The starting design is a 65-residue minibinder that lays two helices against a Pseudomonas histidine kinase, covering a helical face and the loop beside it. Every structure and binding effect described here is inferred by computation rather than observed.

Target sequence: MLNGHEWQQLHAAFLSNSQTLMCRADECLSHLELISDDRDAMECLLSTLQHLAREAHTHGIATVCGFARQLHDLLDSATAARQLPPKALPALKRCFVLMSWQLELIDPRSGSLTLDESEERDLLNAFACQCGLGARKENRGITPSWQVNPEQCDVPLT

Starting binder: SEREREILEILEGARRLYERAYNYFVREVRSAGSPEEIEAALDEFRSSLEGIFRVAVRRLRRVLR

In silico complex, binder last:
Amino acid sequence: MLNGHEWQQLHAAFLSNSQTLMCRADECLSHLELISDDRDAMECLLSTLQHLAREAHTHGIATVCGFARQLHDLLDSATAARQLPPKALPALKRCFVLMSWQLELIDPRSGSLTLDESEERDLLNAFACQCGLGARKENRGITPSWQVNPEQCDVPLT
Amino acid sequence: SEREREILEILEGARRLYERAYNYFVREVRSAGSPEEIEAALDEFRSSLEGIFRVAVRRLRRVLR
Repeated sequence: MLNGHEWQQLHAAFLSNSQTLMCRADECLSHLELISDDRDAMECLLSTLQHLAREAHTHGIATVCGFARQLHDLLDSATAARQLPPKALPALKRCFVLMSWQLELIDPRSGSLTLDESEERDLLNAFACQCGLGARKENRGITPSWQVNPEQCDVPLT
Repeated sequence: SEREREILEILEGARRLYERAYNYFVREVRSAGSPEEIEAALDEFRSSLEGIFRVAVRRLRRVLR
């Protein structure tokens, strides 16, 4: 516990930088909504996630670091197909919405983020499913952390 | 309306995050080996709820301005 020196005061640059990165991500997502194969927007999203993961790692926010890294890797794999399937973009947006909430919910006194992991896992699995990656990973030897059962490609998000 | 949709999305997001904080709290209580650990888990849960409410209100105010 950072008594007398709140985490927020010691890590203000992280909070400012992450806010800027999320704004950039929102802009890229808006571009992809209009032009589904906008490669510059896709590269921008990948760069943004990588930068956010590095910032979160440096500042000890393991939850955001892990979520951003996993999303980056999924998005990178999905872009090998040139463009996202129509249902993948809404699933991707839901991941960024959760990430935006997580960044604002970091306890300003301790820097902790005490939320269970199920929503990140569910959203990553839903995005992977919409990209066809869950079906590939279900074939063998894939860790279950973000693997999606093909019969459950529907997203349990609301 | 577009405003109504935005409000409902914020409220739904807050509701789901409450559920995630509650699940975390229950897991901590189940694994607690002492009353002090339960008190710490309760303090974390209270802090999470305060944060969710604060962020939800801020986001709602942006929609309503």

The binder's Leu17, Ile52 and Val55 gather around the target's Trp101 and Leu105, while its Arg20, Asn23 and Tyr24 meet the target's loop from Thr114 to Asp116. Salt bridges line the edges. Unless marked otherwise, residues numbered up to 65 are the binder's, and higher numbers are the target's.

Problem. A colleague thinks Gly13→Asp with Ser48→Thr binds more poorly than the starting design. Is that true?

Solution. No, predicted binding is stronger, and both substitutions are kept. Gly13 only grazes Trp101, whereas Asp13 rests against it and forms a salt bridge with Arg94. Thr48 preserves the serine's hydrogen bond to Thr114. The new contacts may explain the gain, but neither substitution is tested alone.

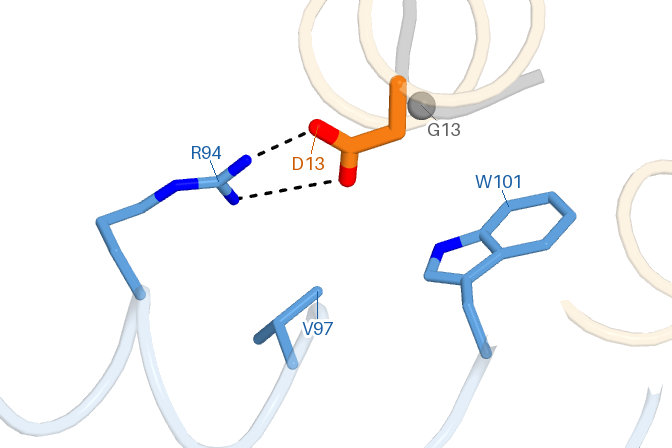
Gly13→Asp near the target's Arg94, Val97 and Trp101, with the old side chain gray, the new one orange and target residues blue. These views use one predicted model apiece and draw its polar contacts as dashes; the text counts only contacts that most of the models share.

Problem. Characterise the effect of Tyr24→Lys.

Solution. Very unfavourable: predicted binding falls sharply, so tyrosine stays. Lysine still lies against Thr114 and Leu115, but Arg20 and Asn23 lose hydrogen bonds to Asp116. The broad aromatic ring probably seats this loop better than a flexible, charged chain does.

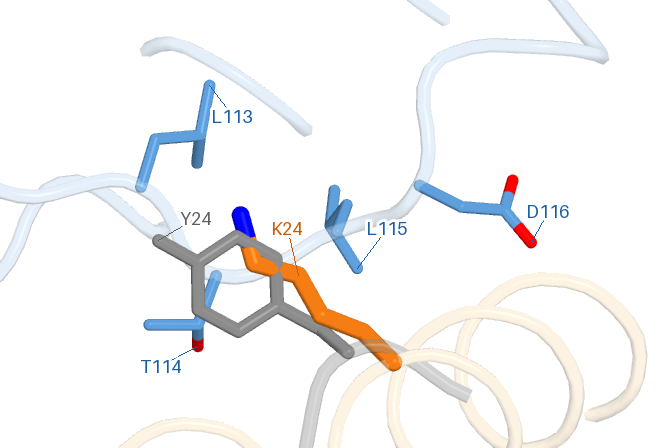
Tyr24→Lys beside the target's Thr114, Leu115 and Asp116.

Problem. Sort Ser47→Arg with Val55→Ile into one of three bins: stronger, weaker or no change.

Solution. A stronger binder in the prediction, and both are carried forward. Ser47 by now scarcely reaches Asp107; arginine makes a salt bridge with it, despite nearing the positive Arg109. Isoleucine keeps valine's contacts with Trp101 and Glu104 and extends to Leu105. Arg20 also gains salt bridges, so the credit cannot be divided.

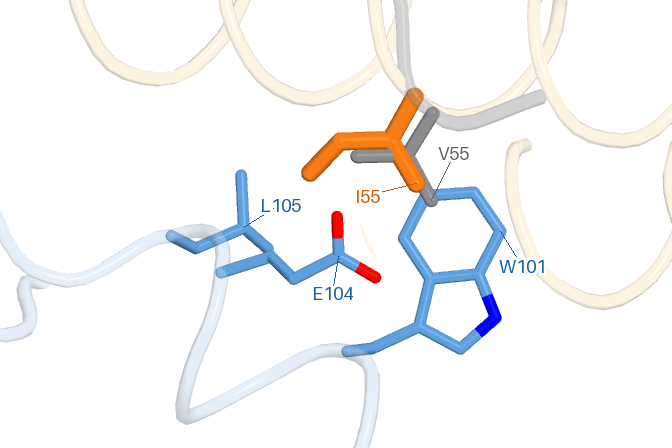
Val55→Ile among the target's Trp101, Glu104 and Leu105.

Problem. What is the likely effect of Arg20→Met with Arg59→Met?

Solution. No real change is predicted, and neither is kept. Met20 gives up salt bridges to Asp116, Glu119 and Glu120 but touches Leu98. Met59 stays on Trp101 while losing the links to Ser100 and Glu104. Added nonpolar contact, including Leu17 against Leu98, may offset those losses.

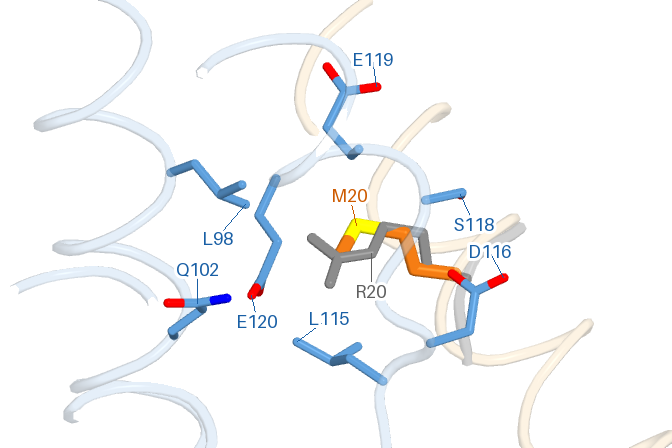
Arg20→Met near the target's Leu98, Leu115, Asp116 and Glu119.

Problem. My colleague expects Asn23→Glu to bind more poorly than the best design so far. Do you agree?

Solution. No, computed binding is comparable, and asparagine stays. Glutamate touches Asp116 but loses the hydrogen bond to it. Arg27 gains a salt bridge there, perhaps compensating.

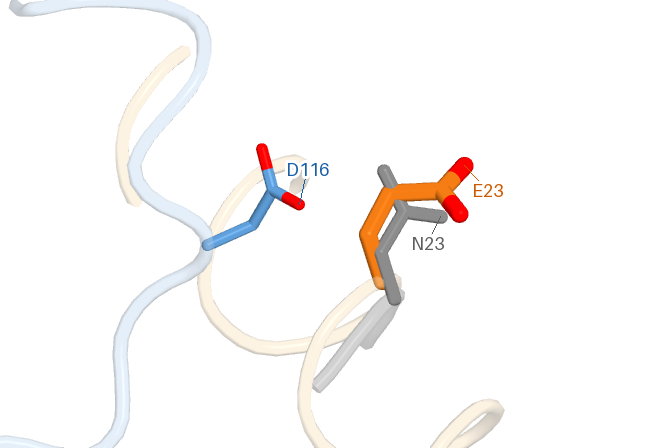
Asn23→Glu next to the target's Asp116.

Problem. How would you characterise Tyr24→Thr with Ala56→Val?

Solution. Strongly unfavourable for predicted binding; both are dropped. Threonine hydrogen-bonds to the backbone of Asp116 but abandons the packing on Thr114 and Leu115, and Arg20 and Asn23 again lose bonds to Asp116. Position 56 only brushes Trp101 either way, so the missing ring is the likelier cause.

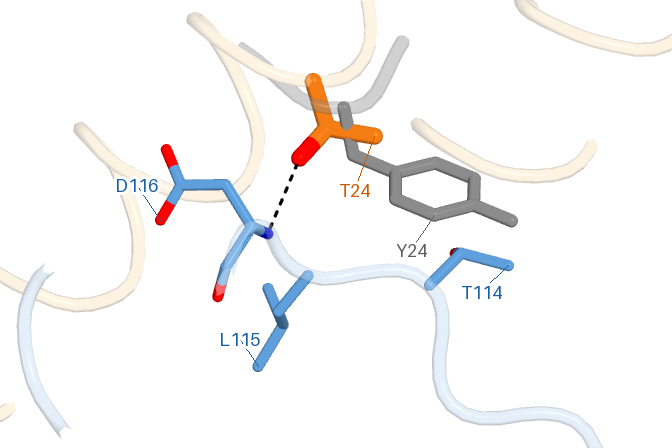
Tyr24→Thr beside the target's Thr114, Leu115 and Asp116.

Problem. Which bin takes Leu17→Phe: stronger, weaker or no change?

Solution. No appreciable change in the model, so leucine remains. Phenylalanine keeps Trp101, Leu105 and Leu115 and adds Leu98 and Gln102. This greasy patch apparently accepts a larger group without rewarding it.

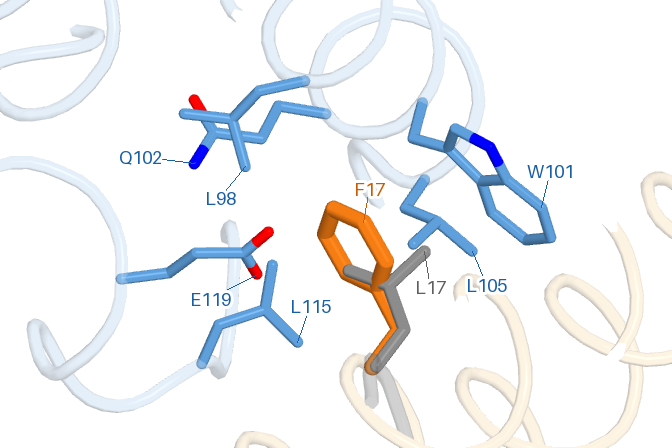
Leu17→Phe among the target's Leu98, Trp101, Gln102, Leu105 and Leu115.

Problem. What are Tyr24→Asn and Ile55→Lys likely to do together?

Solution. A large loss in binding is predicted, and both are discarded. Asn24 still touches Thr114 and Leu115, though with a small polar group. Lys55 leaves Leu105 and hydrogen-bonds to Ser100, while Arg27 loses its salt bridge to Glu117. The result fits a need for Tyr24, although Lys55 may contribute.

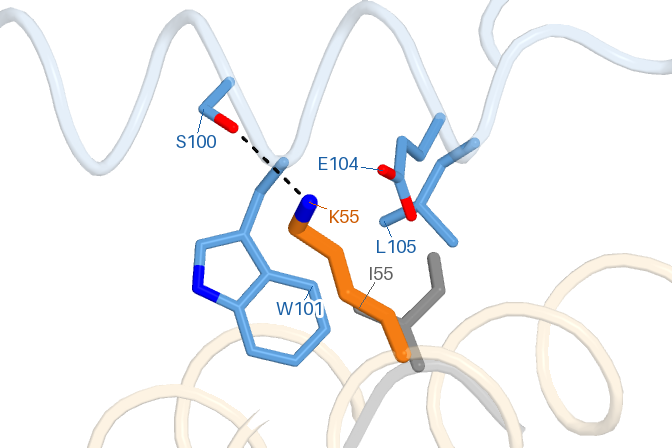
Ile55→Lys near the target's Ser100, Trp101, Glu104 and Leu105.

Problem. Does Ile52→Val with Arg58→Lys weaken binding, as my colleague supposes?

Solution. No, predicted binding is about equal, and neither is adopted. Valine still meets Leu105, and lysine still pairs with Glu104. Each preserves the chemistry of the residue it replaces.

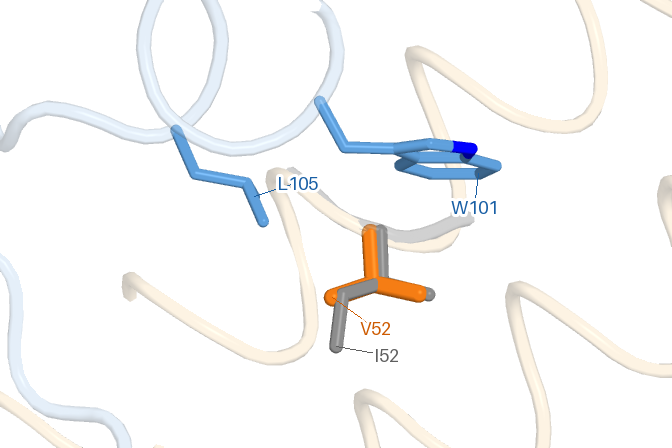
Ile52→Val beside the target's Trp101 and Leu105.

Problem. Characterise the effect of Ala21→His with Tyr24→His.

Solution. Highly unfavourable: modelled binding suffers badly, and both are set aside. His21 reaches Thr114 and Leu115, which alanine hardly touches, and hydrogen-bonds to Thr114. However, His24 loses Leu115, as does Leu17, and Arg20 loses its backbone-to-backbone bond with Asp116. A smaller, more polar ring seems a poor stand-in for tyrosine, though His21 could also disturb the loop.

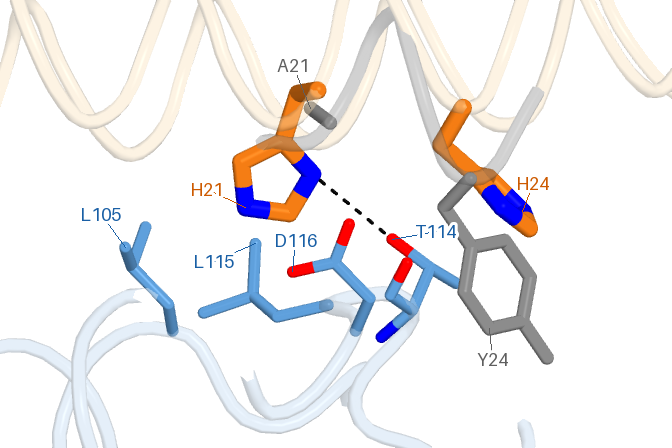
Ala21→His and Tyr24→His near the target's Thr114, Leu115 and Asp116.

Problem. Is Leu17→His a stronger binder, a weaker one or unchanged?

Solution. A weaker binder by prediction, so leucine stays. Histidine holds Trp101 but lets go of Leu105 and Leu115. Since phenylalanine is tolerated, polarity looks a likelier difficulty than ring shape.

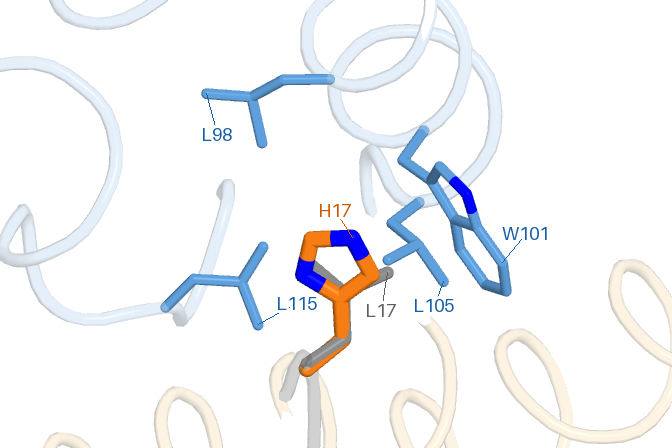
Leu17→His among the target's Leu98, Trp101, Leu105 and Leu115.

Problem. What would you expect from Arg20→Lys with Arg59→Leu?

Solution. A steep loss in predicted binding; neither is kept. Lys20 retains most of arginine's contacts, except the salt bridge to Glu119. Leu59 keeps only Trp101, and Arg27 parts from Glu117. The methionine pair gives up more salt bridges without penalty, so the contacts do not explain this drop well.

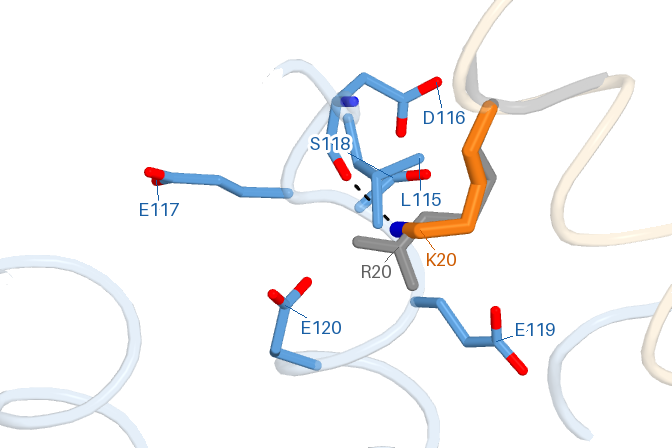
Arg20→Lys near the target's Asp116, Glu119 and Glu120, with the old binder laid onto the new pose.

Problem. My colleague suspects that Arg20→Ser with Arg59→Trp binds more poorly. What is your opinion?

Solution. Predicted binding is comparable, and the best design so far stands. Serine loses the salt bridges but keeps Leu115 and hydrogen-bonds to Asp116. Trp59 makes no lasting target contact, while Leu17 gains Leu98. Neither arginine appears indispensable.

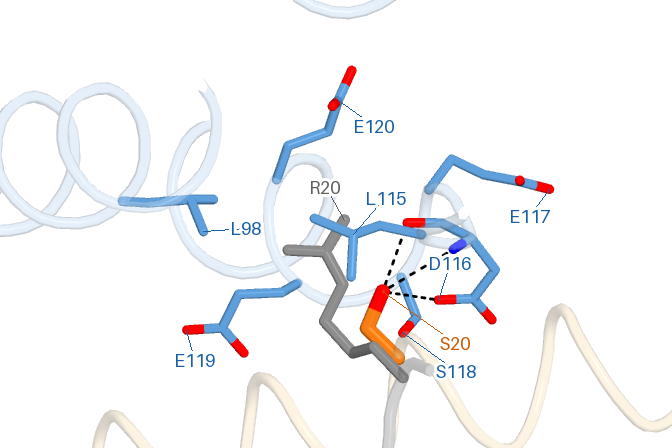
Arg20→Ser near the target's Leu115, Asp116 and Glu119.

Problem. Characterise the effect of Ile55→Gln.

Solution. Neutral: computed binding is essentially unaltered, and isoleucine is retained. Glutamine still lies against Trp101 and Glu104 but misses Leu105, suggesting that this last contact matters little.

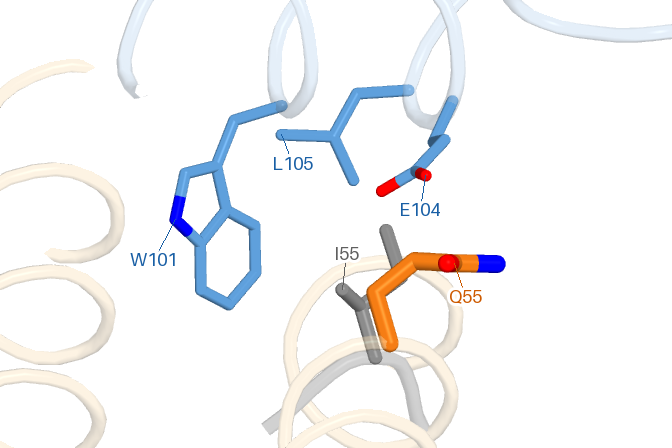
Ile55→Gln beside the target's Trp101, Glu104 and Leu105.

Problem. Sort Thr48→Tyr as stronger, weaker or unchanged.

Solution. Weaker in the prediction, so threonine stays. Tyrosine still hydrogen-bonds to Thr114, adds a bond to its backbone and touches Leu115. Yet Leu17 and Arg20 both lose Leu115, and the backbone-to-backbone bond with Asp116 disappears. The bulky ring probably nudges the loop away from the first helix.

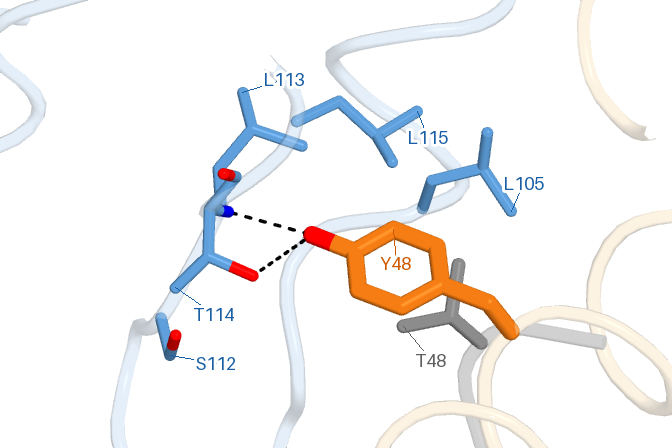
Thr48→Tyr near the target's Leu105, Thr114 and Leu115.

Problem. What is the likely effect of Arg20→Gln?

Solution. A gain in binding is predicted, and glutamine is carried forward. It sheds arginine's salt bridges but keeps the packing on Leu115 and Glu119 and the backbone-to-backbone bond with Asp116. Leu17 now reaches Leu98. That contact also appears in the methionine and serine designs, which merely hold level while changing position 59 too, so it is at most a partial explanation.

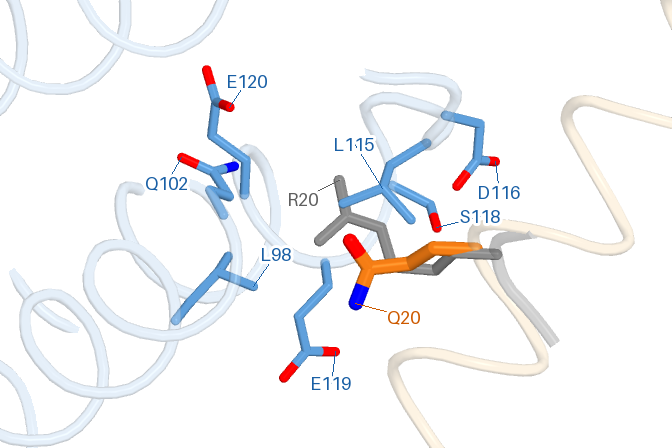
Arg20→Gln near the target's Leu98, Leu115, Asp116 and Glu119.

Problem. Is my colleague right that Arg16→Glu with Ile52→Val binds more poorly than the best design so far?

Solution. No, modelled binding is much the same, and neither is taken up. Arg16 by now only skims Glu119. Glutamate pairs with Arg94 but sits near the negative Glu119, so attraction and repulsion may cancel. Val52 again keeps Leu105.

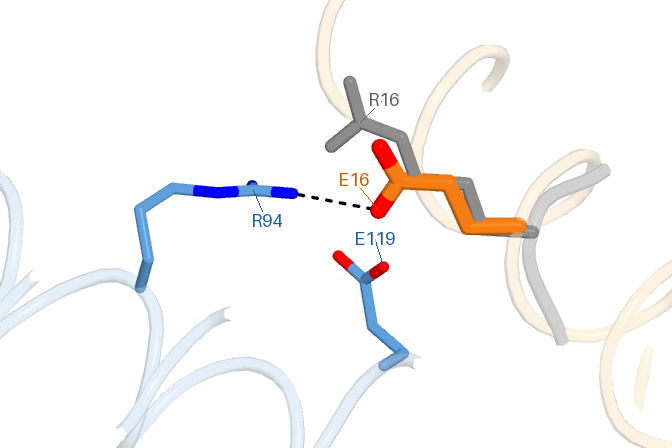
Arg16→Glu near the target's Arg94 and Glu119.

Problem. How would you characterise Asp13→Glu with Arg54→Lys?

Solution. Neutral: predicted binding hardly moves, and both are left behind. Glu13 rests on Trp101 as aspartate does, but approaches Glu119, whose like charge may be offset by a regained salt bridge from Arg16. Arg54 scarcely meets Glu104, so little is lost when lysine makes no stable contact.

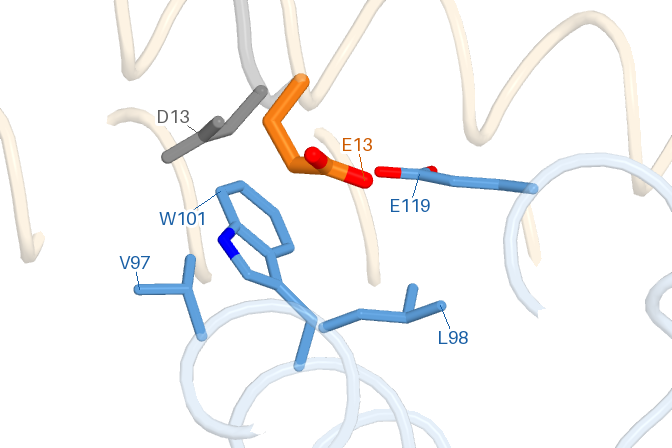
Asp13→Glu near the target's Trp101 and Glu119.

Problem. Into which bin does Ala21→Asp with Arg59→Lys fall: stronger, weaker or no change?

Solution. A far weaker binder in the prediction; both are rejected. The binder shifts position, and neither new residue holds a target contact. Ala21 lies just beside Thr114 and Leu115, where a carboxylate may be costly to bury. Arg59's links to Ser100, Trp101 and Glu104 vanish too, but their loss is tolerated in the tryptophan design, making Asp21 the likelier cause.

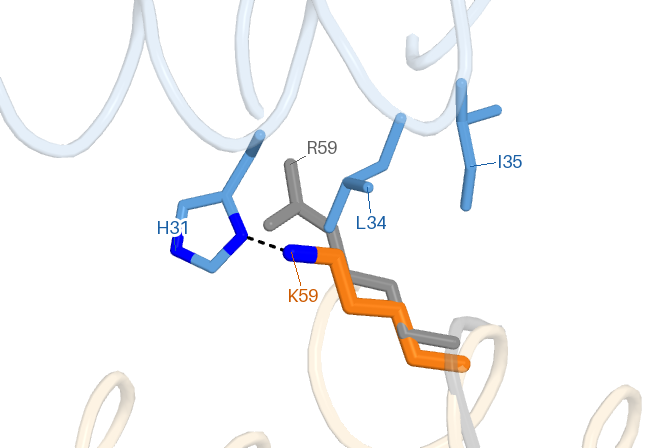
Arg59→Lys with the target's His31, Leu34 and Ile35, the old binder laid onto the new pose.

The best design overall carries Gly13→Asp, Arg20→Gln, Ser47→Arg, Ser48→Thr and Val55→Ile. It is predicted to bind far better than the starting design, with a confidently modelled interface.

Final binder: SEREREILEILEDARRLYEQAYNYFVREVRSAGSPEEIEAALDEFRRTLEGIFRIAVRRLRRVLR

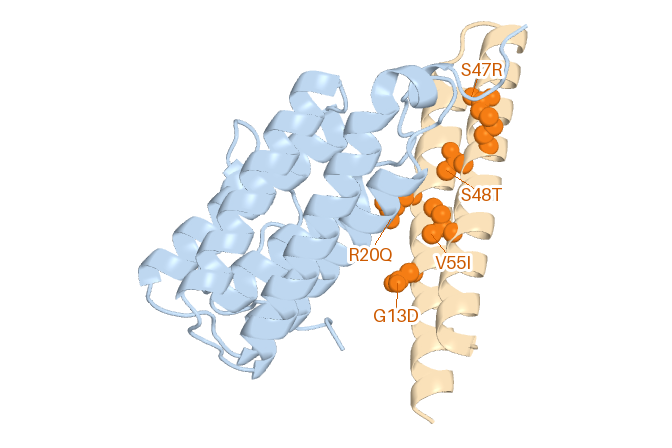
The final complex, with the target pale blue, the binder pale orange and side chains that differ from the start as orange spheres.

What does this target want from a binder? The predictions favor nonpolar cover for its Leu98, Trp101, Leu105 and Leu115: leucine or phenylalanine at binder position 17, supported by isoleucine or valine at 52 and isoleucine at 55, where glutamine also serves. Along the target's loop, they favor Tyr24, a compact Thr48, a small Ala21 and a neutral Gln20 whose backbone bonds to Asp116. Asp13 against Trp101 and Arg47 opposite Asp107 belong to improved designs, though neither is tested alone. Positive residues at 27, 58 and 59 complement Glu117 and Glu104, but additional salt bridges do not reliably help.

The predictions argue against replacing Tyr24 with smaller or charged residues, placing histidine at 17 or crowding position 48, and, less certainly, against an acid at 21. A new contact seems worth little if it unseats the target's loop from Thr114 to Asp116.